Side-chain changes in an antibody Fv against a bacterial EIIB domain

The target was the PTS EIIB type-1 domain of the glucose-specific PTS system EIICBA component from Bacillus subtilis.

Target sequence: GDLPYEILQAMGDQENIKHLDACITRLRVTVNDQKKVDKDRLKQLGASGVLEVGNNIQAIFGPRSDGLKTQMQDIIAGRKPR

Starting Fv, with VH and VL each numbered sequentially: VH: QVQLQESGPGLVKPSETLSLTCTVSGFSVSSASLHWVRQAPGKGLEWLGVIRSGGITTYNTPFTSRLTISVDTSKNQFSLKLSSVTAADTAVYYCARKFPGTLQHWGQGTLVTVSS VL: EIVLTQSPDFQSVTPKEKVTITCRASQSVRYNLHWYQQKPDQSPKLLIKHANILLSGIPSRFSGSGSGTDFTLTINSLEAEDAATYYCQQTRELPWTFGQGTKLEIK

Backbone model:
Amino acid sequence: GDLPYEILQAMGDQENIKHLDACITRLRVTVNDQKKVDKDRLKQLGASGVLEVGNNIQAIFGPRSDGLKTQMQDIIAGRKPR
Amino acid sequence: QVQLQESGPGLVKPSETLSLTCTVSGFSVSSASLHWVRQAPGKGLEWLGVIRSGGITTYNTPFTSRLTISVDTSKNQFSLKLSSVTAADTAVYYCARKFPGTLQHWGQGTLVTVSS
Amino acid sequence: EIVLTQSPDFQSVTPKEKVTITCRASQSVRYNLHWYQQKPDQSPKLLIKHANILLSGIPSRFSGSGSGTDFTLTINSLEAEDAATYYCQQTRELPWTFGQGTKLEIK
């Protein structure tokens, strides 16, 4: 239900998202300000690890990552997440 | 070095408007989630409202008809106006900034007394 | 709106002892429950966010636990400087709300 909304908040809310993508096991997010990213919260939300290289964040959510990306994209676009 | 500082009159007469300004440094008011919280003497904390990116405001239910929160981006400030005050509005007023999770950065607080 | 009820309202405590403070929410706030410390004439200080994430610079004797409706703040070995009022706060929904506070004094 709420997980994609909570991940967006942990990334610094949707205005902090510059680019959002996923691979098989990871969300890959480019943010405007990496200091607004709450890595501890992402782990609490179920990421098994979080990699930060500058403003590029990879959060390991496993096989759910592509579905989460799609739901987050829907939210950013103002749609109900599928 | 994130800093917030409240300013405004310490004494306001009943039925008048309480007006406070929060001057910030270390971040831009235009990209922040900015809150007002108050605390009556000897009492607990009361959340008043928020202004977010895009000028979007949400006010606590008892204050929806009396409270205005606004930003001045040219001065990097945000403000609170509370109309038609009574003695019940006597409190220390805090401005605060949300930073991942909740209110991490707070001003020092300013006491406003409503008295004749 | 979500009401937060803290227990106890007041507690007199001996240094080095363990202190627990509870916060009960009127409906689930999941992990969106936070703890603040406030000393006299100071603004509130965030100690713990999202139930159990300790802020940088806060002593490790502080910890938080719980989820949903029942939450606990623990001070494992009380220090004299921990005498303060403690508030829980929820951010699950607007309006954000605080508990009524728990005042700790040193015996």

All structures and effects on binding were predicted by computation, and none was measured.

The first candidate changed VH Pro100 to Ala and VL Arg92 to Asn. Given this pair, the antibody was predicted to bind far worse than the start. Pro100, in CDR-H3, had rested against target Lys36 and Asp38, while Arg92, in CDR-L3, had formed a salt bridge with target Asp2. Without the ring and the charge, no reliable binding geometry emerged, and the two effects could not be separated. The start remained the working design.

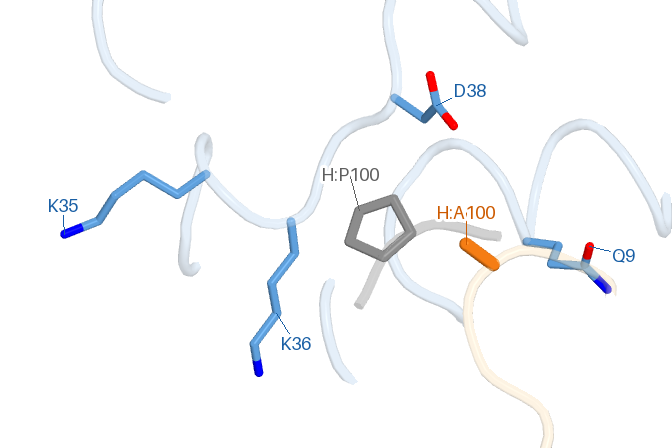
VH Pro100 to Ala, with the old side chain in gray, the new one in orange, and target Gln9, Lys35, Lys36 and Asp38 in blue. In every panel, a dashed line is a polar contact in that particular model; the text goes by what most predictions agree on, which may be fewer bonds.

Changing VH Pro100 to Ser and VL Ile53 to Asn rendered the antibody about as potent a binder as the working design, by prediction. Ser100 only grazed target Asp13 and Glu15, and Asn53, in CDR-L2, gave up the isoleucine's packing against target Asp40 and Gln44. The antibody sat differently on the target, so the tie said little about either residue in the original arrangement. Neither change was kept.

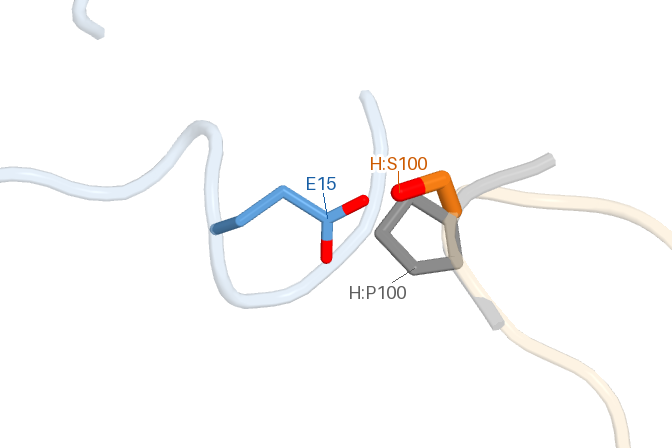
VH Pro100 to Ser near target Glu15, with the earlier antibody superimposed on the new pose.

VL Ile53 to Gln, together with VL Arg92 to Tyr, left the modelled hold on the target far looser. A polar amide replaced the hydrocarbon that had lain against target Asp40 and Gln44, and a neutral ring replaced the charged partner of target Asp2. The complex could not be modelled with confidence, and either loss might have been responsible. The pair was dropped.

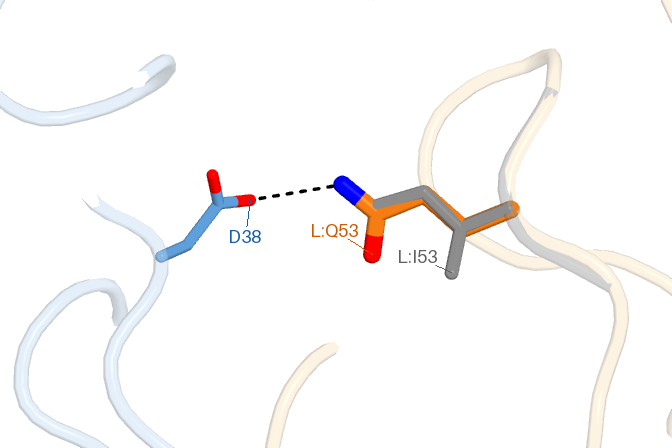
VL Ile53 to Gln near target Asp38, with the earlier antibody superimposed on the new pose.

When VH Pro100 was changed to Lys alone, the antibody was predicted to bind far better. Lysine lay against target Lys36 and Asp38, just as proline had. Its long, flexible chain may have fitted that surface more closely, and its positive charge plausibly suited the nearby aspartate, although no salt bridge appeared between them. This candidate became the working design.

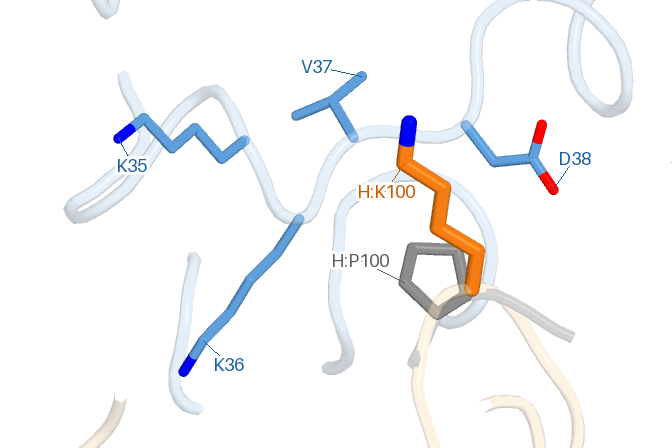
VH Pro100 to Lys beside target Lys35, Lys36, Val37 and Asp38.

VH Lys100 to Tyr with VL Tyr31 to Asn made for a less potent predicted binder. Tyr100 covered target Lys36, Val37 and Asp38 and hydrogen-bonded to the backbone of Lys35, but carried no charge. In CDR-L1, the smaller Asn31 lost the tyrosine's contact with target Gln44 and merely brushed Arg41, while neighbouring VL Asn32 lost its hydrogen bond to that arginine. The cost could have arisen in either chain, and both changes were set aside.

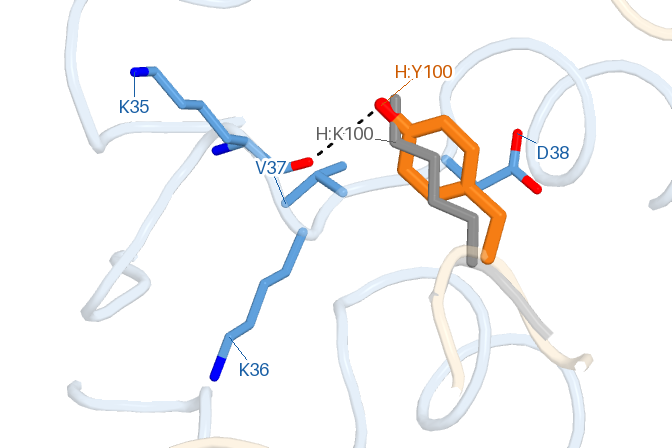
VH Lys100 to Tyr beside target Lys35, Lys36, Val37 and Asp38.

VH Phe99 to Trp loosened the computed hold relative to the working design. Both rings at this CDR-H3 position lay against target Lys35 and Lys36, and VH Lys100 even gained a hydrogen bond to the backbone of target Lys35. The contacts therefore did not explain the decline, though the larger indole may have fitted less comfortably along the lysines. Phenylalanine was retained.

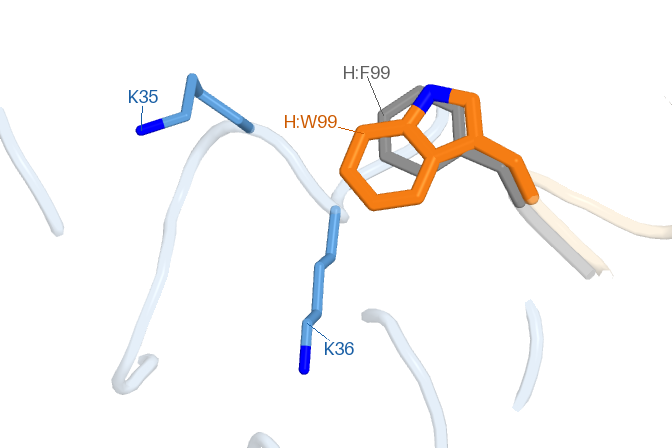
VH Phe99 to Trp beside target Lys35 and Lys36.

With VL Ile53 changed to Tyr, the antibody was expected to bind far worse. Isoleucine had fitted against Asp40 and Gln44, a helical turn apart on the target, whereas the tyrosine variant found no dependable placement. Because this change stood alone, it suggested that the site suited a compact aliphatic group better than a long aromatic one. Isoleucine stayed.

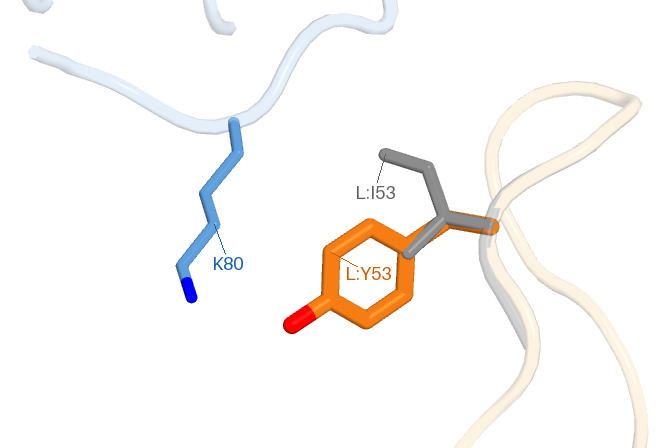
VL Ile53 to Tyr near target Lys80, with the earlier antibody superimposed on the new pose.

VH Ser31 to Thr and VH Gly54 to Ser together rendered the antibody a more potent binder in the prediction. In CDR-H1, Thr31 preserved the backbone hydrogen bond to target Lys36, and in CDR-H2, position 54 made no lasting contact before or after. The contacts offered no explanation, although a branched threonine or the replacement of a flexible glycine could have steadied a loop. Both changes entered the working design.

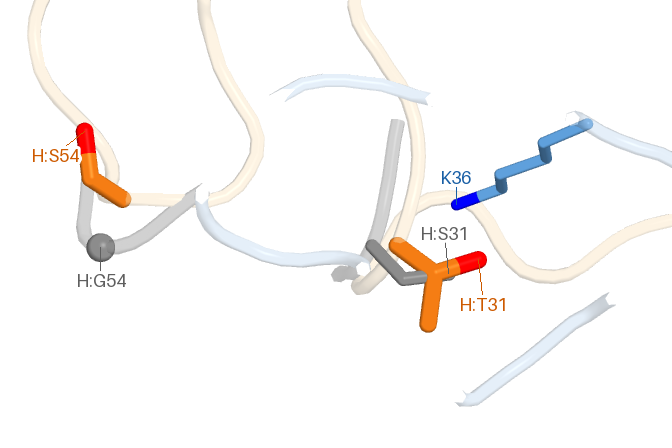
VH Ser31 to Thr and VH Gly54 to Ser, shown with target Lys36.

VH Ser53 to Gln left the predicted grip weaker than that of the new working design. The CDR-H2 serine had scarcely reached target Glu15, and the longer glutamine settled against it. Added contact thus brought no benefit, perhaps because a flexible polar side chain was confined without earning a hydrogen bond. The working design was unchanged.

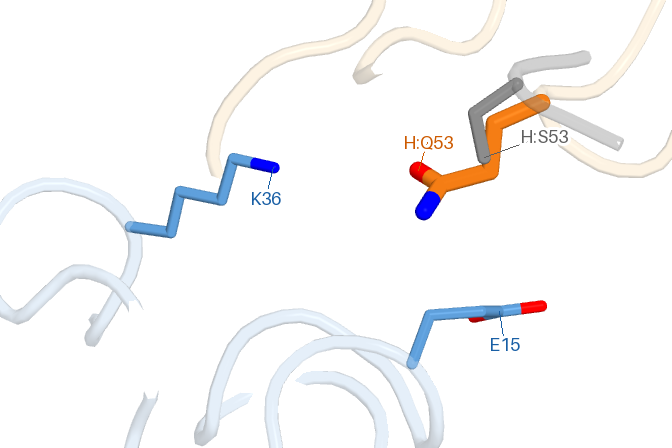
VH Ser53 to Gln, shown with target Glu15 and Lys36.

Given both VH Ser53 to Gln and VL Glu93 to Tyr, the antibody was predicted to bind about as well as the working design. Gln53 again leaned on target Glu15, while neither residue at position 93 of CDR-L3 engaged the target consistently. Comparison with the preceding candidate suggested that Tyr93 offset the glutamine's cost indirectly, possibly by removing a negative charge from an antibody facing several acidic residues. The pair was not adopted.

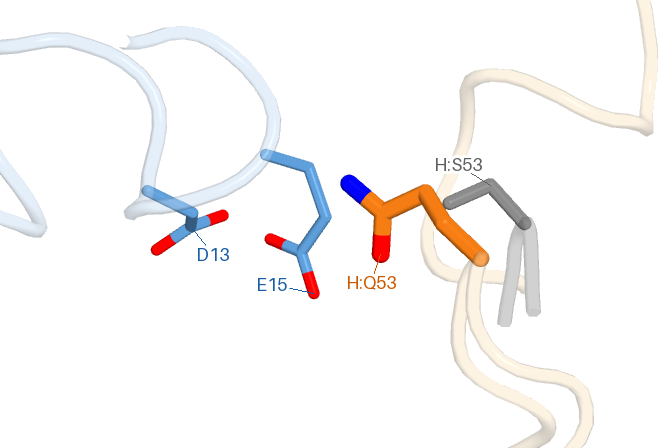
VH Ser53 to Gln, shown with target Asp13 and Glu15.

VH Lys100 to His lowered the computed binding potency. In the working design, lysine lay along target Lys36 and Asp38 and hydrogen-bonded to the backbone of Val37. Histidine instead met target Ala10 and Asp38 and bonded to the backbone of Lys36. The effects spread: VH Thr31 traded its bond to target Lys36 for contact with Glu15, VH Lys98 lost its salt bridge to target Asp13, and VH Phe99 came away from target Lys35. A new hydrogen bond from VL His50 to target Arg41 apparently did not compensate, and lysine was retained.

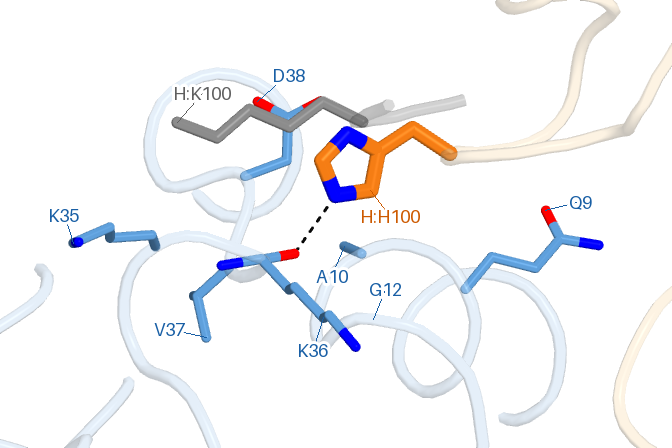
VH Lys100 to His among target Gln9, Ala10, Gly12 and Lys35 through Asp38.

VL Asn32 to Met with VL Arg92 to Lys left the modelled hold about as it was. In this comparison Asn32 only skimmed target Glu6 and Arg41, and methionine did likewise while also brushing Gln9. Arg92 had only a glancing contact with target Asp2, which lysine did not maintain, and VL Arg30 gained packing against target Glu6. Exchanging such marginal contacts seemed to matter little, and the working design stood.

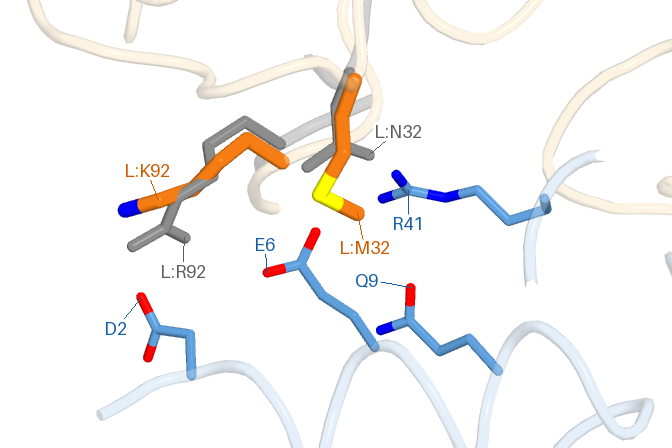
VL Asn32 to Met and VL Arg92 to Lys, shown with target Asp2, Glu6, Gln9 and Arg41.

When VH Thr31 was changed to Gln and VH Ser53 to Tyr, the antibody was expected to bind worse. Gln31 kept the backbone hydrogen bond to target Lys36, Tyr53 pressed against target Glu15, and VH Lys100 added contact with target Val37. These contacts did not account for the result, but once again a larger residue reaching Glu15 had not ensured a gain. Neither change was carried forward.

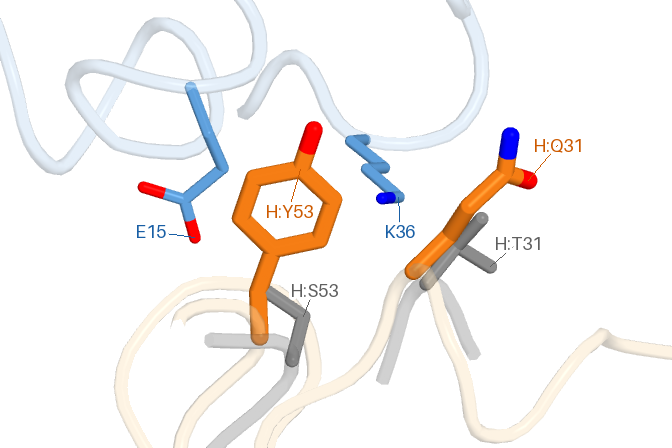
VH Thr31 to Gln and VH Ser53 to Tyr, shown with target Glu15 and Lys36.

VL His50 to Asp and VL Asn52 to His rendered the antibody a far less potent predicted binder. Both positions lay in CDR-L2, where His50 had rested on target Arg41 and made a backbone hydrogen bond to target Gln44, and Asn52 had bonded to the same glutamine. No trustworthy complex was obtained afterwards. Aspartate may have been repelled by target Asp38 and Asp40, or histidine may have failed to replace the amide's bond. Both were discarded.

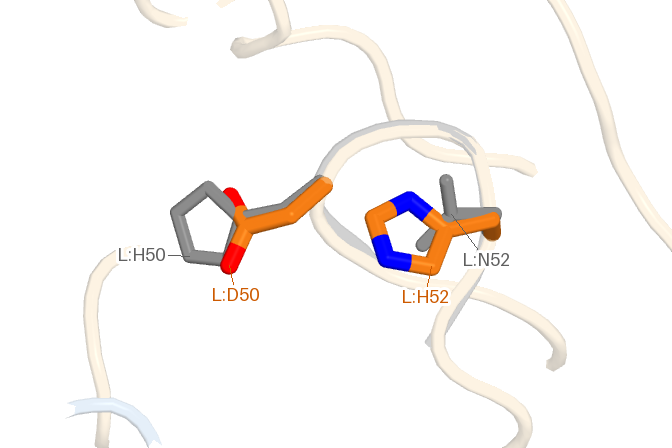
VL His50 to Asp and VL Asn52 to His, with the earlier antibody superimposed on the new pose.

VH Ser53 to Gln combined with VL Tyr31 to Leu left the predicted hold far tighter. Gln53 lay against target Glu15 as before. Tyr31 had made only light contact with target Arg41 and Gln44 in the working design, whereas leucine nestled against Gln44. Since Gln53 alone had been unfavorable in the same background, the gain pointed to Leu31, by itself or in concert with the glutamine. Its compact, branched side chain probably fitted the helix surface better. Both changes were kept.

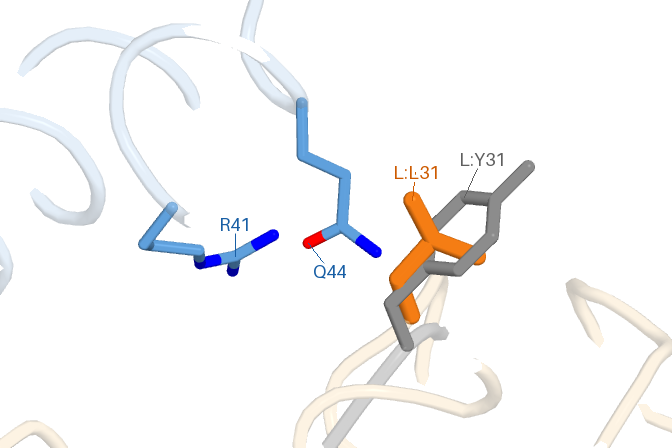
VL Tyr31 to Leu beside target Arg41 and Gln44.

This candidate was the best overall and was predicted to bind far better than the start. It carried VH Thr31, Gln53, Ser54 and Lys100, together with VL Leu31.

Final Fv: VH: QVQLQESGPGLVKPSETLSLTCTVSGFSVSTASLHWVRQAPGKGLEWLGVIRQSGITTYNTPFTSRLTISVDTSKNQFSLKLSSVTAADTAVYYCARKFKGTLQHWGQGTLVTVSS VL: EIVLTQSPDFQSVTPKEKVTITCRASQSVRLNLHWYQQKPDQSPKLLIKHANILLSGIPSRFSGSGSGTDFTLTINSLEAEDAATYYCQQTRELPWTFGQGTKLEIK

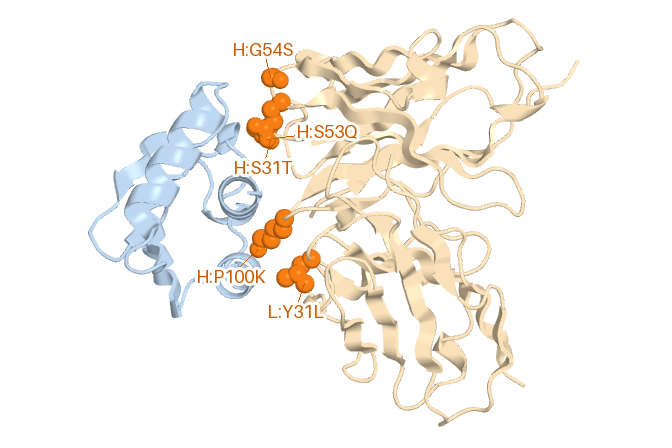
The whole final complex, with the target in pale blue, the antibody in pale orange, and side chains that differ from the start as orange spheres.

The predictions favored an antibody that met the target's acidic residues with positive charges: VH Lys98 for Asp13, the framework residue VL Lys49 for Asp38, VL Arg30 for Asp2 and Glu6, and, less consistently, VL Arg92 for Asp2. Along target Lys35 to Asp38, they preferred phenylalanine at VH position 99 and a long, cationic lysine at 100, supported by the backbone hydrogen bond of VH Thr31. On the target helix bearing Asp40, Arg41 and Gln44, they favored aliphatic side chains at VL positions 31 and 53, alongside the hydrogen-bonding VL Asn32, His50 and Asn52.

They disfavored a bulkier aromatic residue at VH 99 or VL 53, proline or histidine at VH 100, and the joint replacement of VL His50 and Asn52 by aspartate and histidine. Extra contact with target Glu15 was not rewarded on its own. The largest predicted gains came with side chains that appeared to fit better where the antibody already touched the target.